Nanobody design against a putative pterin-4-alpha-carbinolamine dehydratase

The target is a putative pterin-4-alpha-carbinolamine dehydratase from Chloroflexota, possibly one domain of the full protein. The site spans two helical stretches, one near each end of the chain, and adjoining loop residues. The binder is a 114-residue nanobody.

Target sequence: MKELLYKSEIEAALADLHGWHYMKGCIVKTVKTEGFLKAISFVNSVAKLSEDQSHHPQISINFSKVSLCVTTHDAGGITKKDIELARKIDHIKC

Starting nanobody: QVQLVETGGGLVQPGGSLRLSCTASGFDNSEYSMTWYRQAPGKQRELVAVISASGRYTNYTDSVRGRFTISRDNTKNMVYLQMNSLKPEDTAVYYCNVFIDDSWGQGTQVTVSS

This is the structural model for those sequences.
């Protein structure tokens, strides 16, 4: 039963996402918002999705920028859960 | 429920061609990448080709690059593998798969032999 995606499978999944790229066992995206309160609002939207899917990214906020790193730690890499969370995050209006 | 049905396999001589088809249902095909794998007797299942949801990105394992072409028609829920210049080492059961769950079809047998 395959849980981890091949690199080419990760690349194929990311080709249809917006601003995500693969980096050292994570898929990462940085979102620039219009200010600190907008960044917090975006993070709250991400948090709601993460709770709904029981899958949580690493989130870093630097003023108006939100950096996300998604990986499946228990599997040691990128799984379908990571791709699905990233897809849903892309649907958040910011 | 994800359902995957592979067809188009058969017996072919070296240098020949086959076109495999994968009917994929139970999900929105336009949202998901699709992968072809193959498994020869006594070997682990290996990646052959991958195509992005839009079809804009494709990639192949080195041993088939330039000979095989993956494509899709999302309006028909179909994914294809055109296999040209077939070699005996391409003999395997071929499976399509999608990054949703652990569902697999029965696969389709490809045999390349004189």
């Amino acid at each position: 039963m395959k849980e981890l995606l091949y690199k080419s499978e990760i690349e194929a999944a990311l080709a249809d996402l917006h601003g995500w790229h693969y980096m050292k066992g994570c898929i990462v995206k940085t979102v620039k918002t219009e200010g600190f309160l907008k960044a917090i609002s975006f993070v709250n939207s991400v948090a709601k999705l993460s709770e709904d899917q029981s899958h949580h990214p690493q989130i870093s906020i630097n003023f108006s920028k939100v950096s996300l790193c998604v990986t499946t730690h228990d599997a040691g890499g990128i799984t379908k859960k990571d791709i699905e969370l990233a897809r849903k995050i892309d649907h958040i209006k910011c | 429920q994800v359902q995957l049905v592979e067809t188009g396999g058969g017996l072919v001589q070296p240098g020949g061609s086959l076109r495999l088809s994968c009917t994929a249902s139970g999900f929105d095909n336009s949202e998901y990448s699709m992968t072809w794998y193959r498994q020869a007797p006594g070997k682990q299942r290996e990646l052959v080709a991958v195509i992005s949801a839009s079809g804009r990105y494709t990639n192949y394992t080195d041993s088939v690059r330039g000979r095989f072409t993956i494509s899709r028609d999302n309006t028909k829920n179909m994914v294809y593998l055109q296999m040209n210049s077939l070699k005996p080492e391409d003999t395997a059961v071929y499976y399509c798969n999608v990054f949703i769950d652990d569902s697999w079809g029965q696969g389709t047998q490809v045999t390349v032999s004189s």

Residues are numbered sequentially along each chain, without an antibody scheme. All structures and effects here come from a prediction model, and real binding may differ. Each variant is compared with the parent sequence, the best design up to that point.

The first variant has alanine in place of Ser52 and arginine in place of Asn59, CDR2 residues that rest against the target's Ala12 and Ser8 respectively. Predicted affinity falls. Ala52 only grazes the target, Arg59 still meets Ser8, and the nanobody's Arg56 loses its salt bridge to target Asp16. That loss may matter, but the two substitutions cannot be separated.

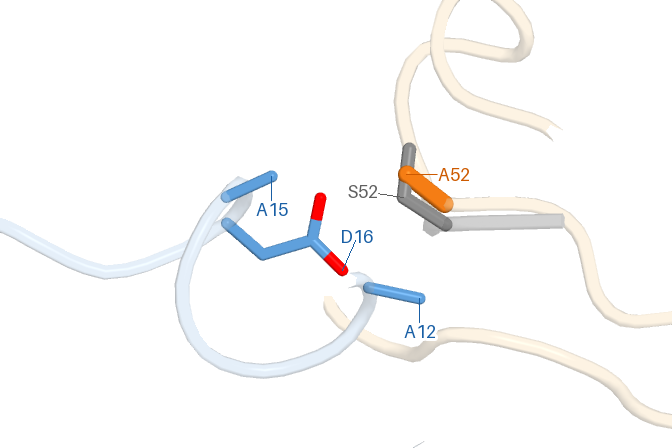
Alanine in place of Ser52 near target Ala12, Ala15 and Asp16, with the old side chain gray, the new one orange and target residues blue. Dashes in these pictures mark polar contacts in a single prediction; the text follows the consensus of the predictions, so the two can differ.

In CDR3, glutamine goes in place of Asp101, which lies at the edge of contact with the target's Lys80. Computed binding stays about level. Gln101 and the nanobody's Val98 form backbone hydrogen bonds to Lys80, and its Asn97 also bonds to that lysine. The extra bonds bring no clear gain, perhaps because an exposed lysine is already well served by water.

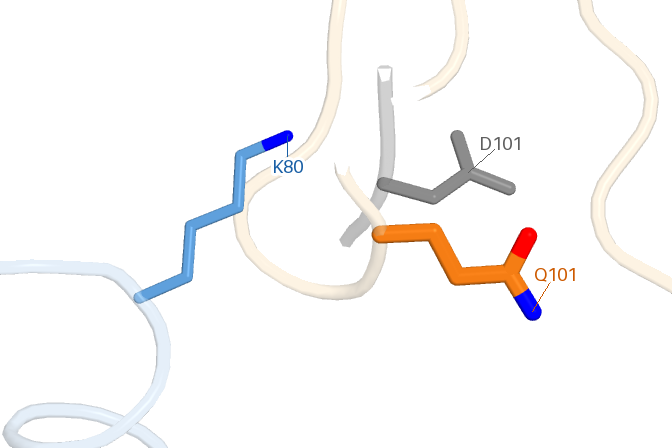
Glutamine in place of Asp101, beside target Lys80.

Another variant carries threonine in place of Ser54, which hydrogen bonds to target Asp16 through both backbone and side chain, and serine in place of Asn59, which lies against target Ser8. Predicted affinity is essentially unchanged. Both new residues make only faint contact, and the nanobody's Arg56 loses its salt bridge to Asp16. The contacts do not explain why these losses are tolerated.

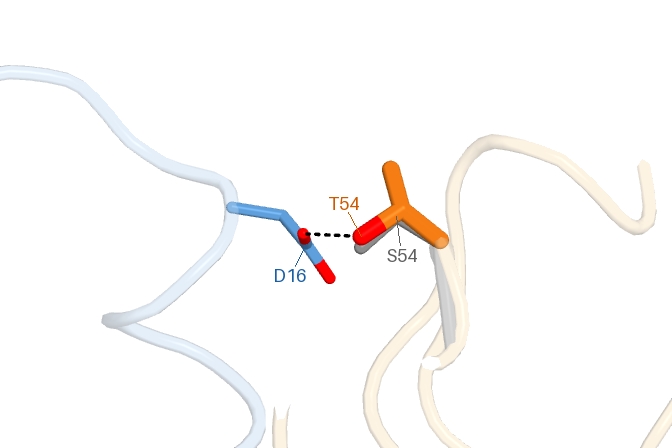
Threonine in place of Ser54, beside target Asp16.

CDR1 receives asparagine in place of Ser33, a residue that just brushes the target's Ala12 and Ala13. This is expected to hurt badly. The model cannot place the nanobody with confidence, so there are no reliable contacts to read. A polar amide may be a poor match for two alanine methyl groups.

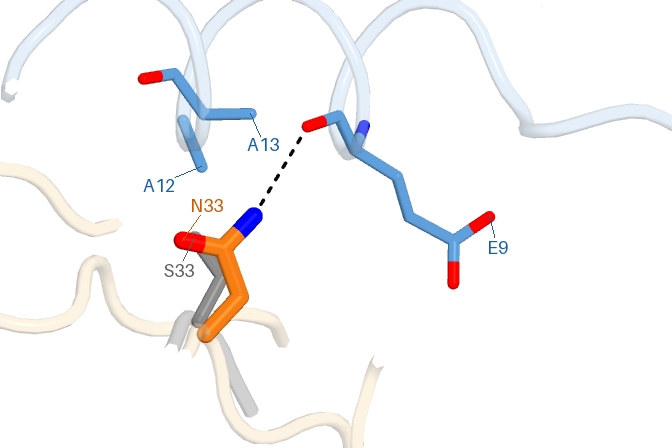
Asparagine in place of Ser33, with target Glu9, Ala12 and Ala13.

Asparagine is also tried in place of Val50, the CDR2 residue that sits against the target's Ser8, Glu9 and Ala12. The variant is a far poorer predicted binder, again with an uncertain binding position. Valine probably supplies a snug nonpolar surface here, whereas a buried amide would shed water and need hydrogen bond partners in return.

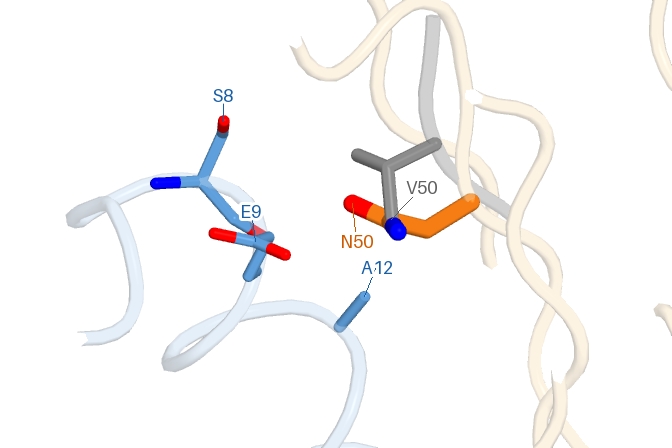
Asparagine in place of Val50, with target Ser8, Glu9 and Ala12.

The next substitution is tyrosine in place of Ser33, with its light touch on target Ala12 and Ala13. Computed binding goes up, and this becomes the parent sequence. Tyr33 lies across the target's Glu9, Ala12 and Ala13, while the nanobody's Phe99 gains contact with target Lys80. The short alanines leave an open patch on the helix, which a broad ring seems well suited to cover.

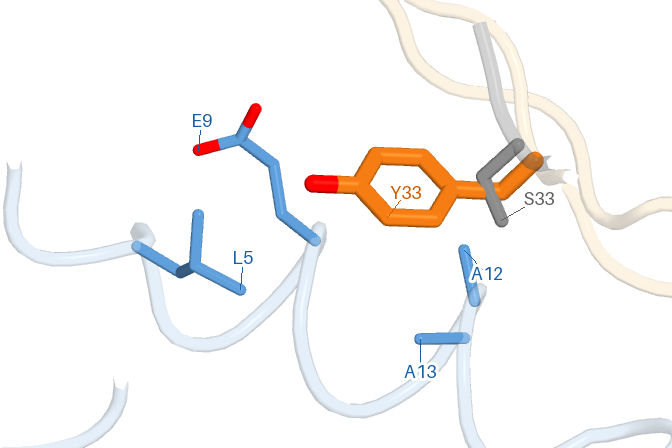
Tyrosine in place of Ser33, with target Leu5, Glu9, Ala12 and Ala13.

Two CDR1 substitutions follow: tryptophan in place of Tyr32, which hydrogen bonds to target Glu84 and leans on Arg87, and leucine in place of Tyr33, which covers target Glu9, Ala12 and Ala13. The result is expected to be a weaker binder. Trp32 loses the hydrogen bond and scarcely reaches Arg87, and Leu33 retains only the alanines. Either loss could be responsible.

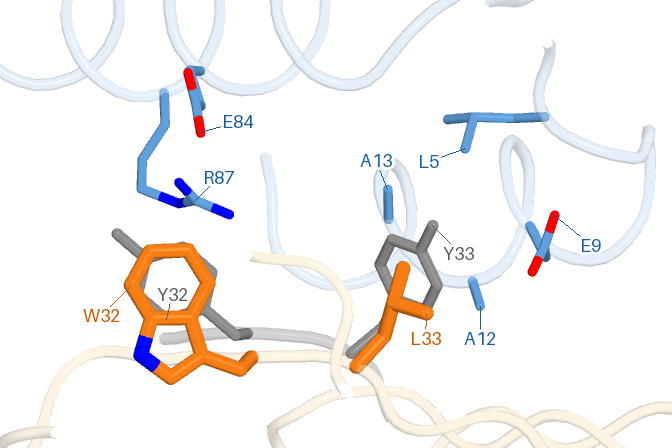
Tryptophan in place of Tyr32 and leucine in place of Tyr33, with target Glu9, Ala12, Ala13, Glu84 and Arg87.

Asparagine then goes in place of both Glu31, whose backbone bonds to target Arg87, and Tyr32, which contacts target Glu84 and Arg87. Predicted affinity hardly moves. Asn31 keeps the backbone bond, which needs no particular side chain, and Asn32 makes its own hydrogen bond to Arg87. This edge of the interface appears to accept different polar arrangements.

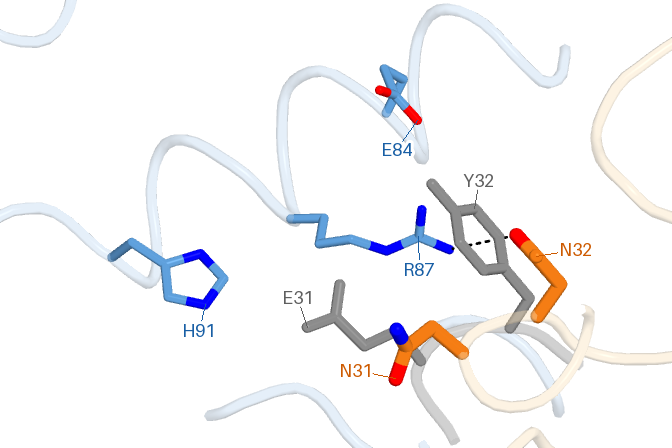
Asparagine in place of Glu31 and Tyr32, with target Glu84, Arg87 and His91.

A CDR3 variant has isoleucine in place of Phe99, which packs against target Leu5 and Lys80, and serine in place of Asp101, which skims Lys80. It is a better predicted binder, and both substitutions pass into the parent sequence. Ile99 settles against the target's Ile83, while Ser101 stays marginal. A close fit between two aliphatic side chains is a plausible reason, though the serine may contribute too.

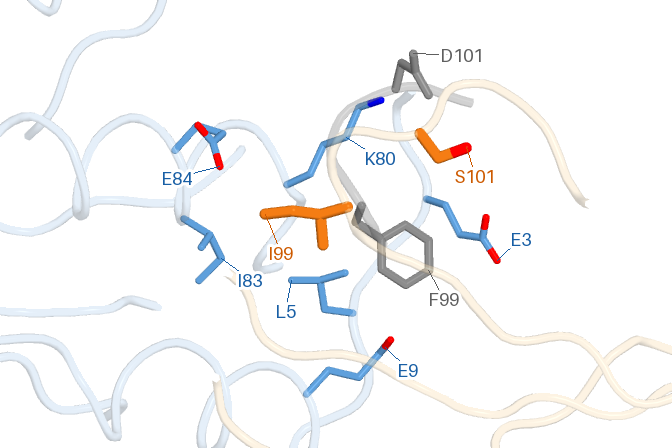
Isoleucine in place of Phe99 and serine in place of Asp101, with target Leu5, Lys80, Ile83 and Glu84.

Two starting residues return together: serine in place of Tyr33, which spans target Glu9, Ala12 and Ala13, and phenylalanine in place of Ile99, which meets target Ile83. Computed binding drops sharply. Ser33 reaches only Ala12, whereas Phe99 touches the target's Lys80, Ile83 and Glu84. Ser101 is still present, so it evidently cannot sustain the earlier gains alone.

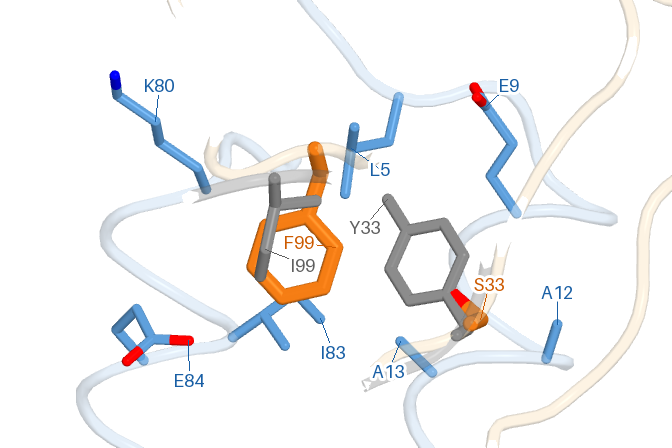
Serine in place of Tyr33 and phenylalanine in place of Ile99, with target Glu9, Ala12, Ala13, Lys80, Ile83 and Glu84.

Back in CDR2, glutamate goes in place of Ser52, a neighbor of target Ala12. The substitution is expected to hurt a great deal. Glu52 reaches Ala12 and Ala15 but brings a negative charge close to the target's Asp16. The nanobody's Thr35 loses its hydrogen bond to target Glu9, and its Glu31 loses a salt bridge to target Arg87. Repulsion and added bulk probably shift the whole interface.

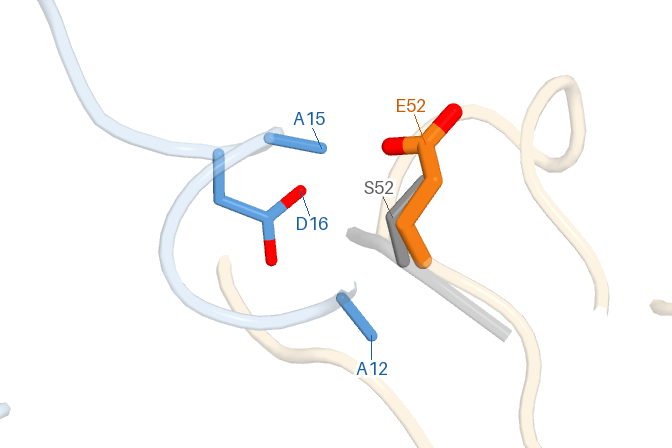
Glutamate in place of Ser52, with target Ala12, Ala15 and Asp16.

Further along CDR2, isoleucine is put in place of Tyr57, whose ring lies over the target's Glu11, Ala12 and Ala15. Predicted affinity falls steeply. Ile57 holds only Ala15, and the nanobody's Val50 loses contact with Ala12. A shorter side chain that branches next to the backbone seems unable to span this stretch of helix.

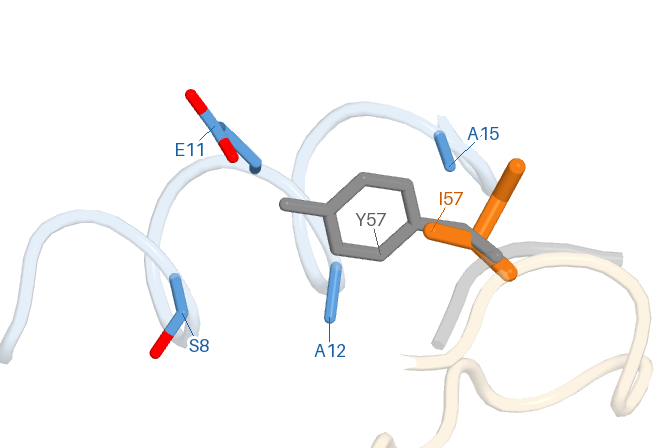
Isoleucine in place of Tyr57, with target Ser8, Glu11, Ala12 and Ala15.

Leucine in place of Tyr57 alters the same contacts with target Glu11, Ala12 and Ala15. This variant is expected to be a weaker binder, though by less than the isoleucine one. Leu57 keeps both alanines and misses Glu11. Across the three side chains, predicted binding follows how much of the helix is covered.

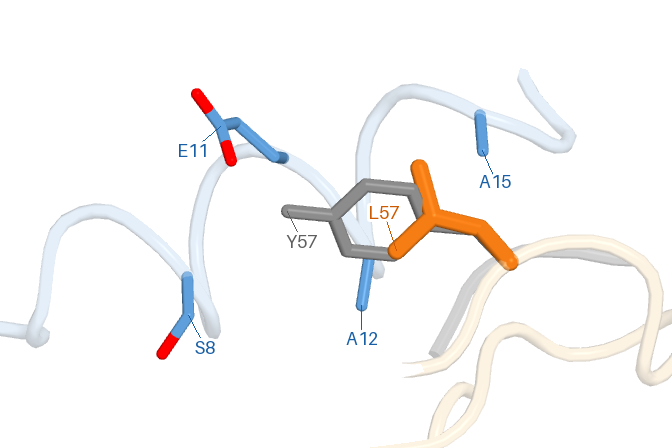
Leucine in place of Tyr57, with target Ser8, Glu11, Ala12 and Ala15.

The next variant combines serine in place of Tyr33, over target Glu9, Ala12 and Ala13, with threonine in place of Ser52, also against Ala12. Computed binding goes down by a wide margin. Both new residues touch Ala12 and Ser33 makes a backbone bond to target Asp16, but the nanobody's Thr35 and Val50 lose their hold on Glu9. Removing the ring is a likely cause, although threonine's share is unknown.

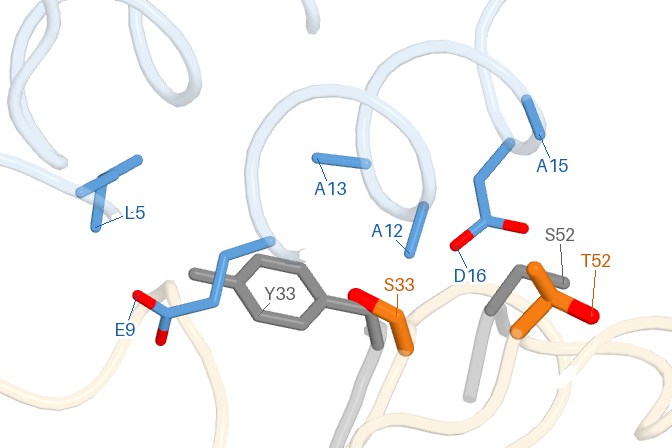
Serine in place of Tyr33 and threonine in place of Ser52, with target Glu9, Ala12, Ala13 and Asp16.

Leucine in place of Tyr33 is now tried alone, at the position facing target Glu9, Ala12 and Ala13. It gives a much poorer predicted binder. Leu33 touches all three residues, so the local contacts do not explain the drop, though the nanobody's Glu31 loses its salt bridge to target Arg87. Tyrosine's flat shape or hydroxyl may provide something that a merely hydrophobic side chain lacks.

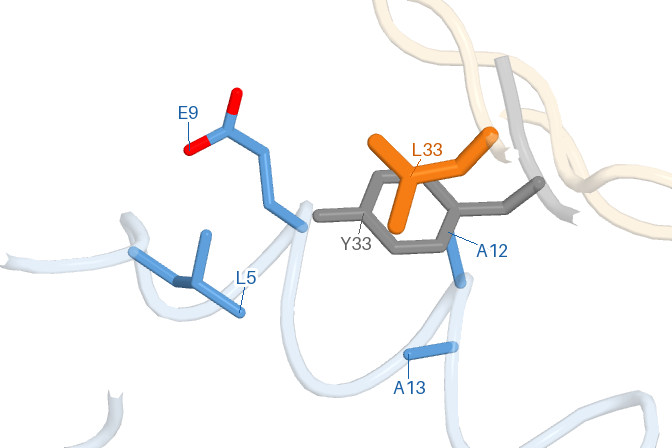
Leucine in place of Tyr33, with target Leu5, Glu9, Ala12 and Ala13.

Arginine in place of Ser54, which bonds twice to target Asp16, is paired with leucine in place of Ser101, on the fringe of target Lys80. Predicted affinity falls. Arg54 keeps the backbone bond but forms no salt bridge, and Leu101 finds no lasting contact. The nanobody's Ile100 takes over from Ile99 against target Ile83, and its Thr35 loses the bond to target Glu9. CDR3 appears to shift, but neither substitution can be singled out.

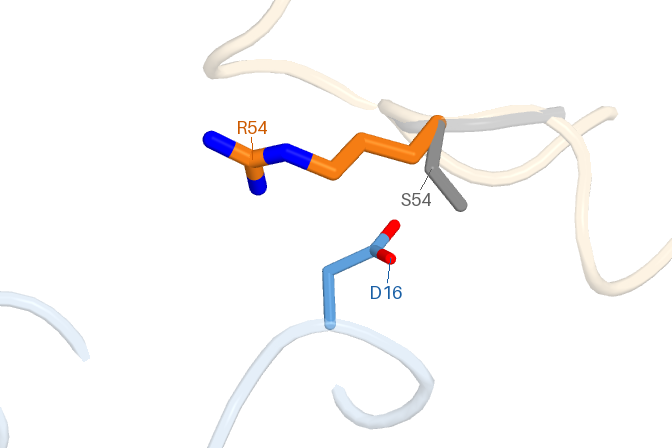
Arginine in place of Ser54, beside target Asp16.

Another pair is aspartate in place of Ser54, the hydrogen bond partner of target Asp16, and tyrosine in place of Asp102, which forms a salt bridge from CDR3 to target Lys80. The variant is expected to be a far weaker binder. Asp54 sets a like charge beside Asp16, and Tyr102 makes only glancing contact with Lys80. New repulsion and a lost ion pair may both contribute.

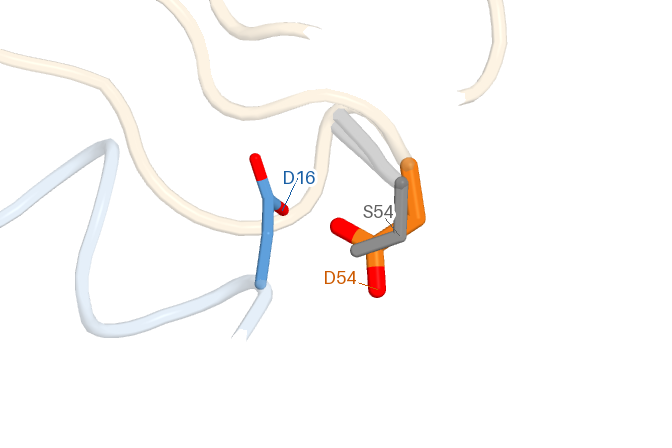
Aspartate in place of Ser54, beside target Asp16.

Glycine in place of Ser52 removes the side chain that rests on target Ala12. Computed binding goes down. Gly52 only skims Ala12 and Asp16, and may also loosen the loop. Serine seems to offer enough bulk to meet the helix without crowding it.

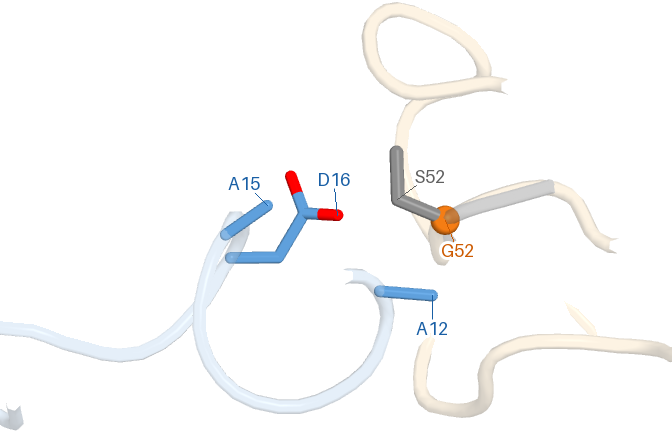
Glycine in place of Ser52, with target Ala12, Ala15 and Asp16.

The best design overall has tyrosine in place of Ser33, isoleucine in place of Phe99 and serine in place of Asp101. It is a far better predicted binder than the starting nanobody, and its interface is modelled with confidence.

Final nanobody: QVQLVETGGGLVQPGGSLRLSCTASGFDNSEYYMTWYRQAPGKQRELVAVISASGRYTNYTDSVRGRFTISRDNTKNMVYLQMNSLKPEDTAVYYCNVIISDSWGQGTQVTVSS

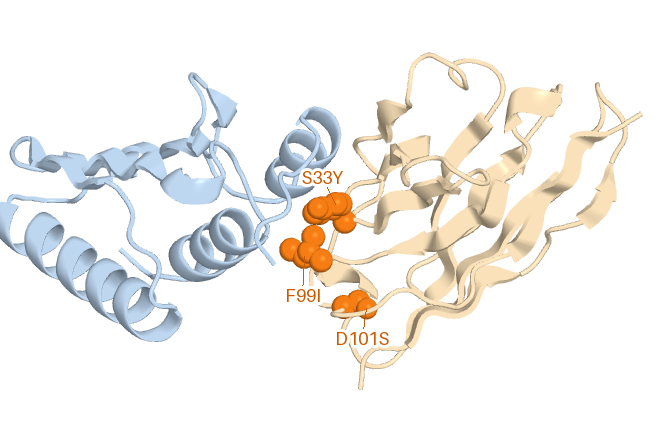
The final complex, with the target pale blue, the nanobody pale orange and the side chains that differ from the start as orange spheres.

Against this target, the predictions favor covering the alanine-rich face of the first helix with tyrosines at nanobody positions 33 and 57, together with nonpolar valine at 50 and small serine at 52. On the second helical stretch they favor isoleucine at 99 against target Ile83, a gain seen only alongside Ser101. Polar contacts surround this core: nanobody Thr35 and Tyr37 bond to target Glu9, Ser54 and Arg56 to target Asp16, and Asp102 to target Lys80. Positions 31 and 32, facing target Arg87, look more forgiving. The predictions argue against acidic side chains near target Asp16, asparagine at 33 or 50, glycine at 52, and aliphatic replacements for the tyrosines at 33 and 57.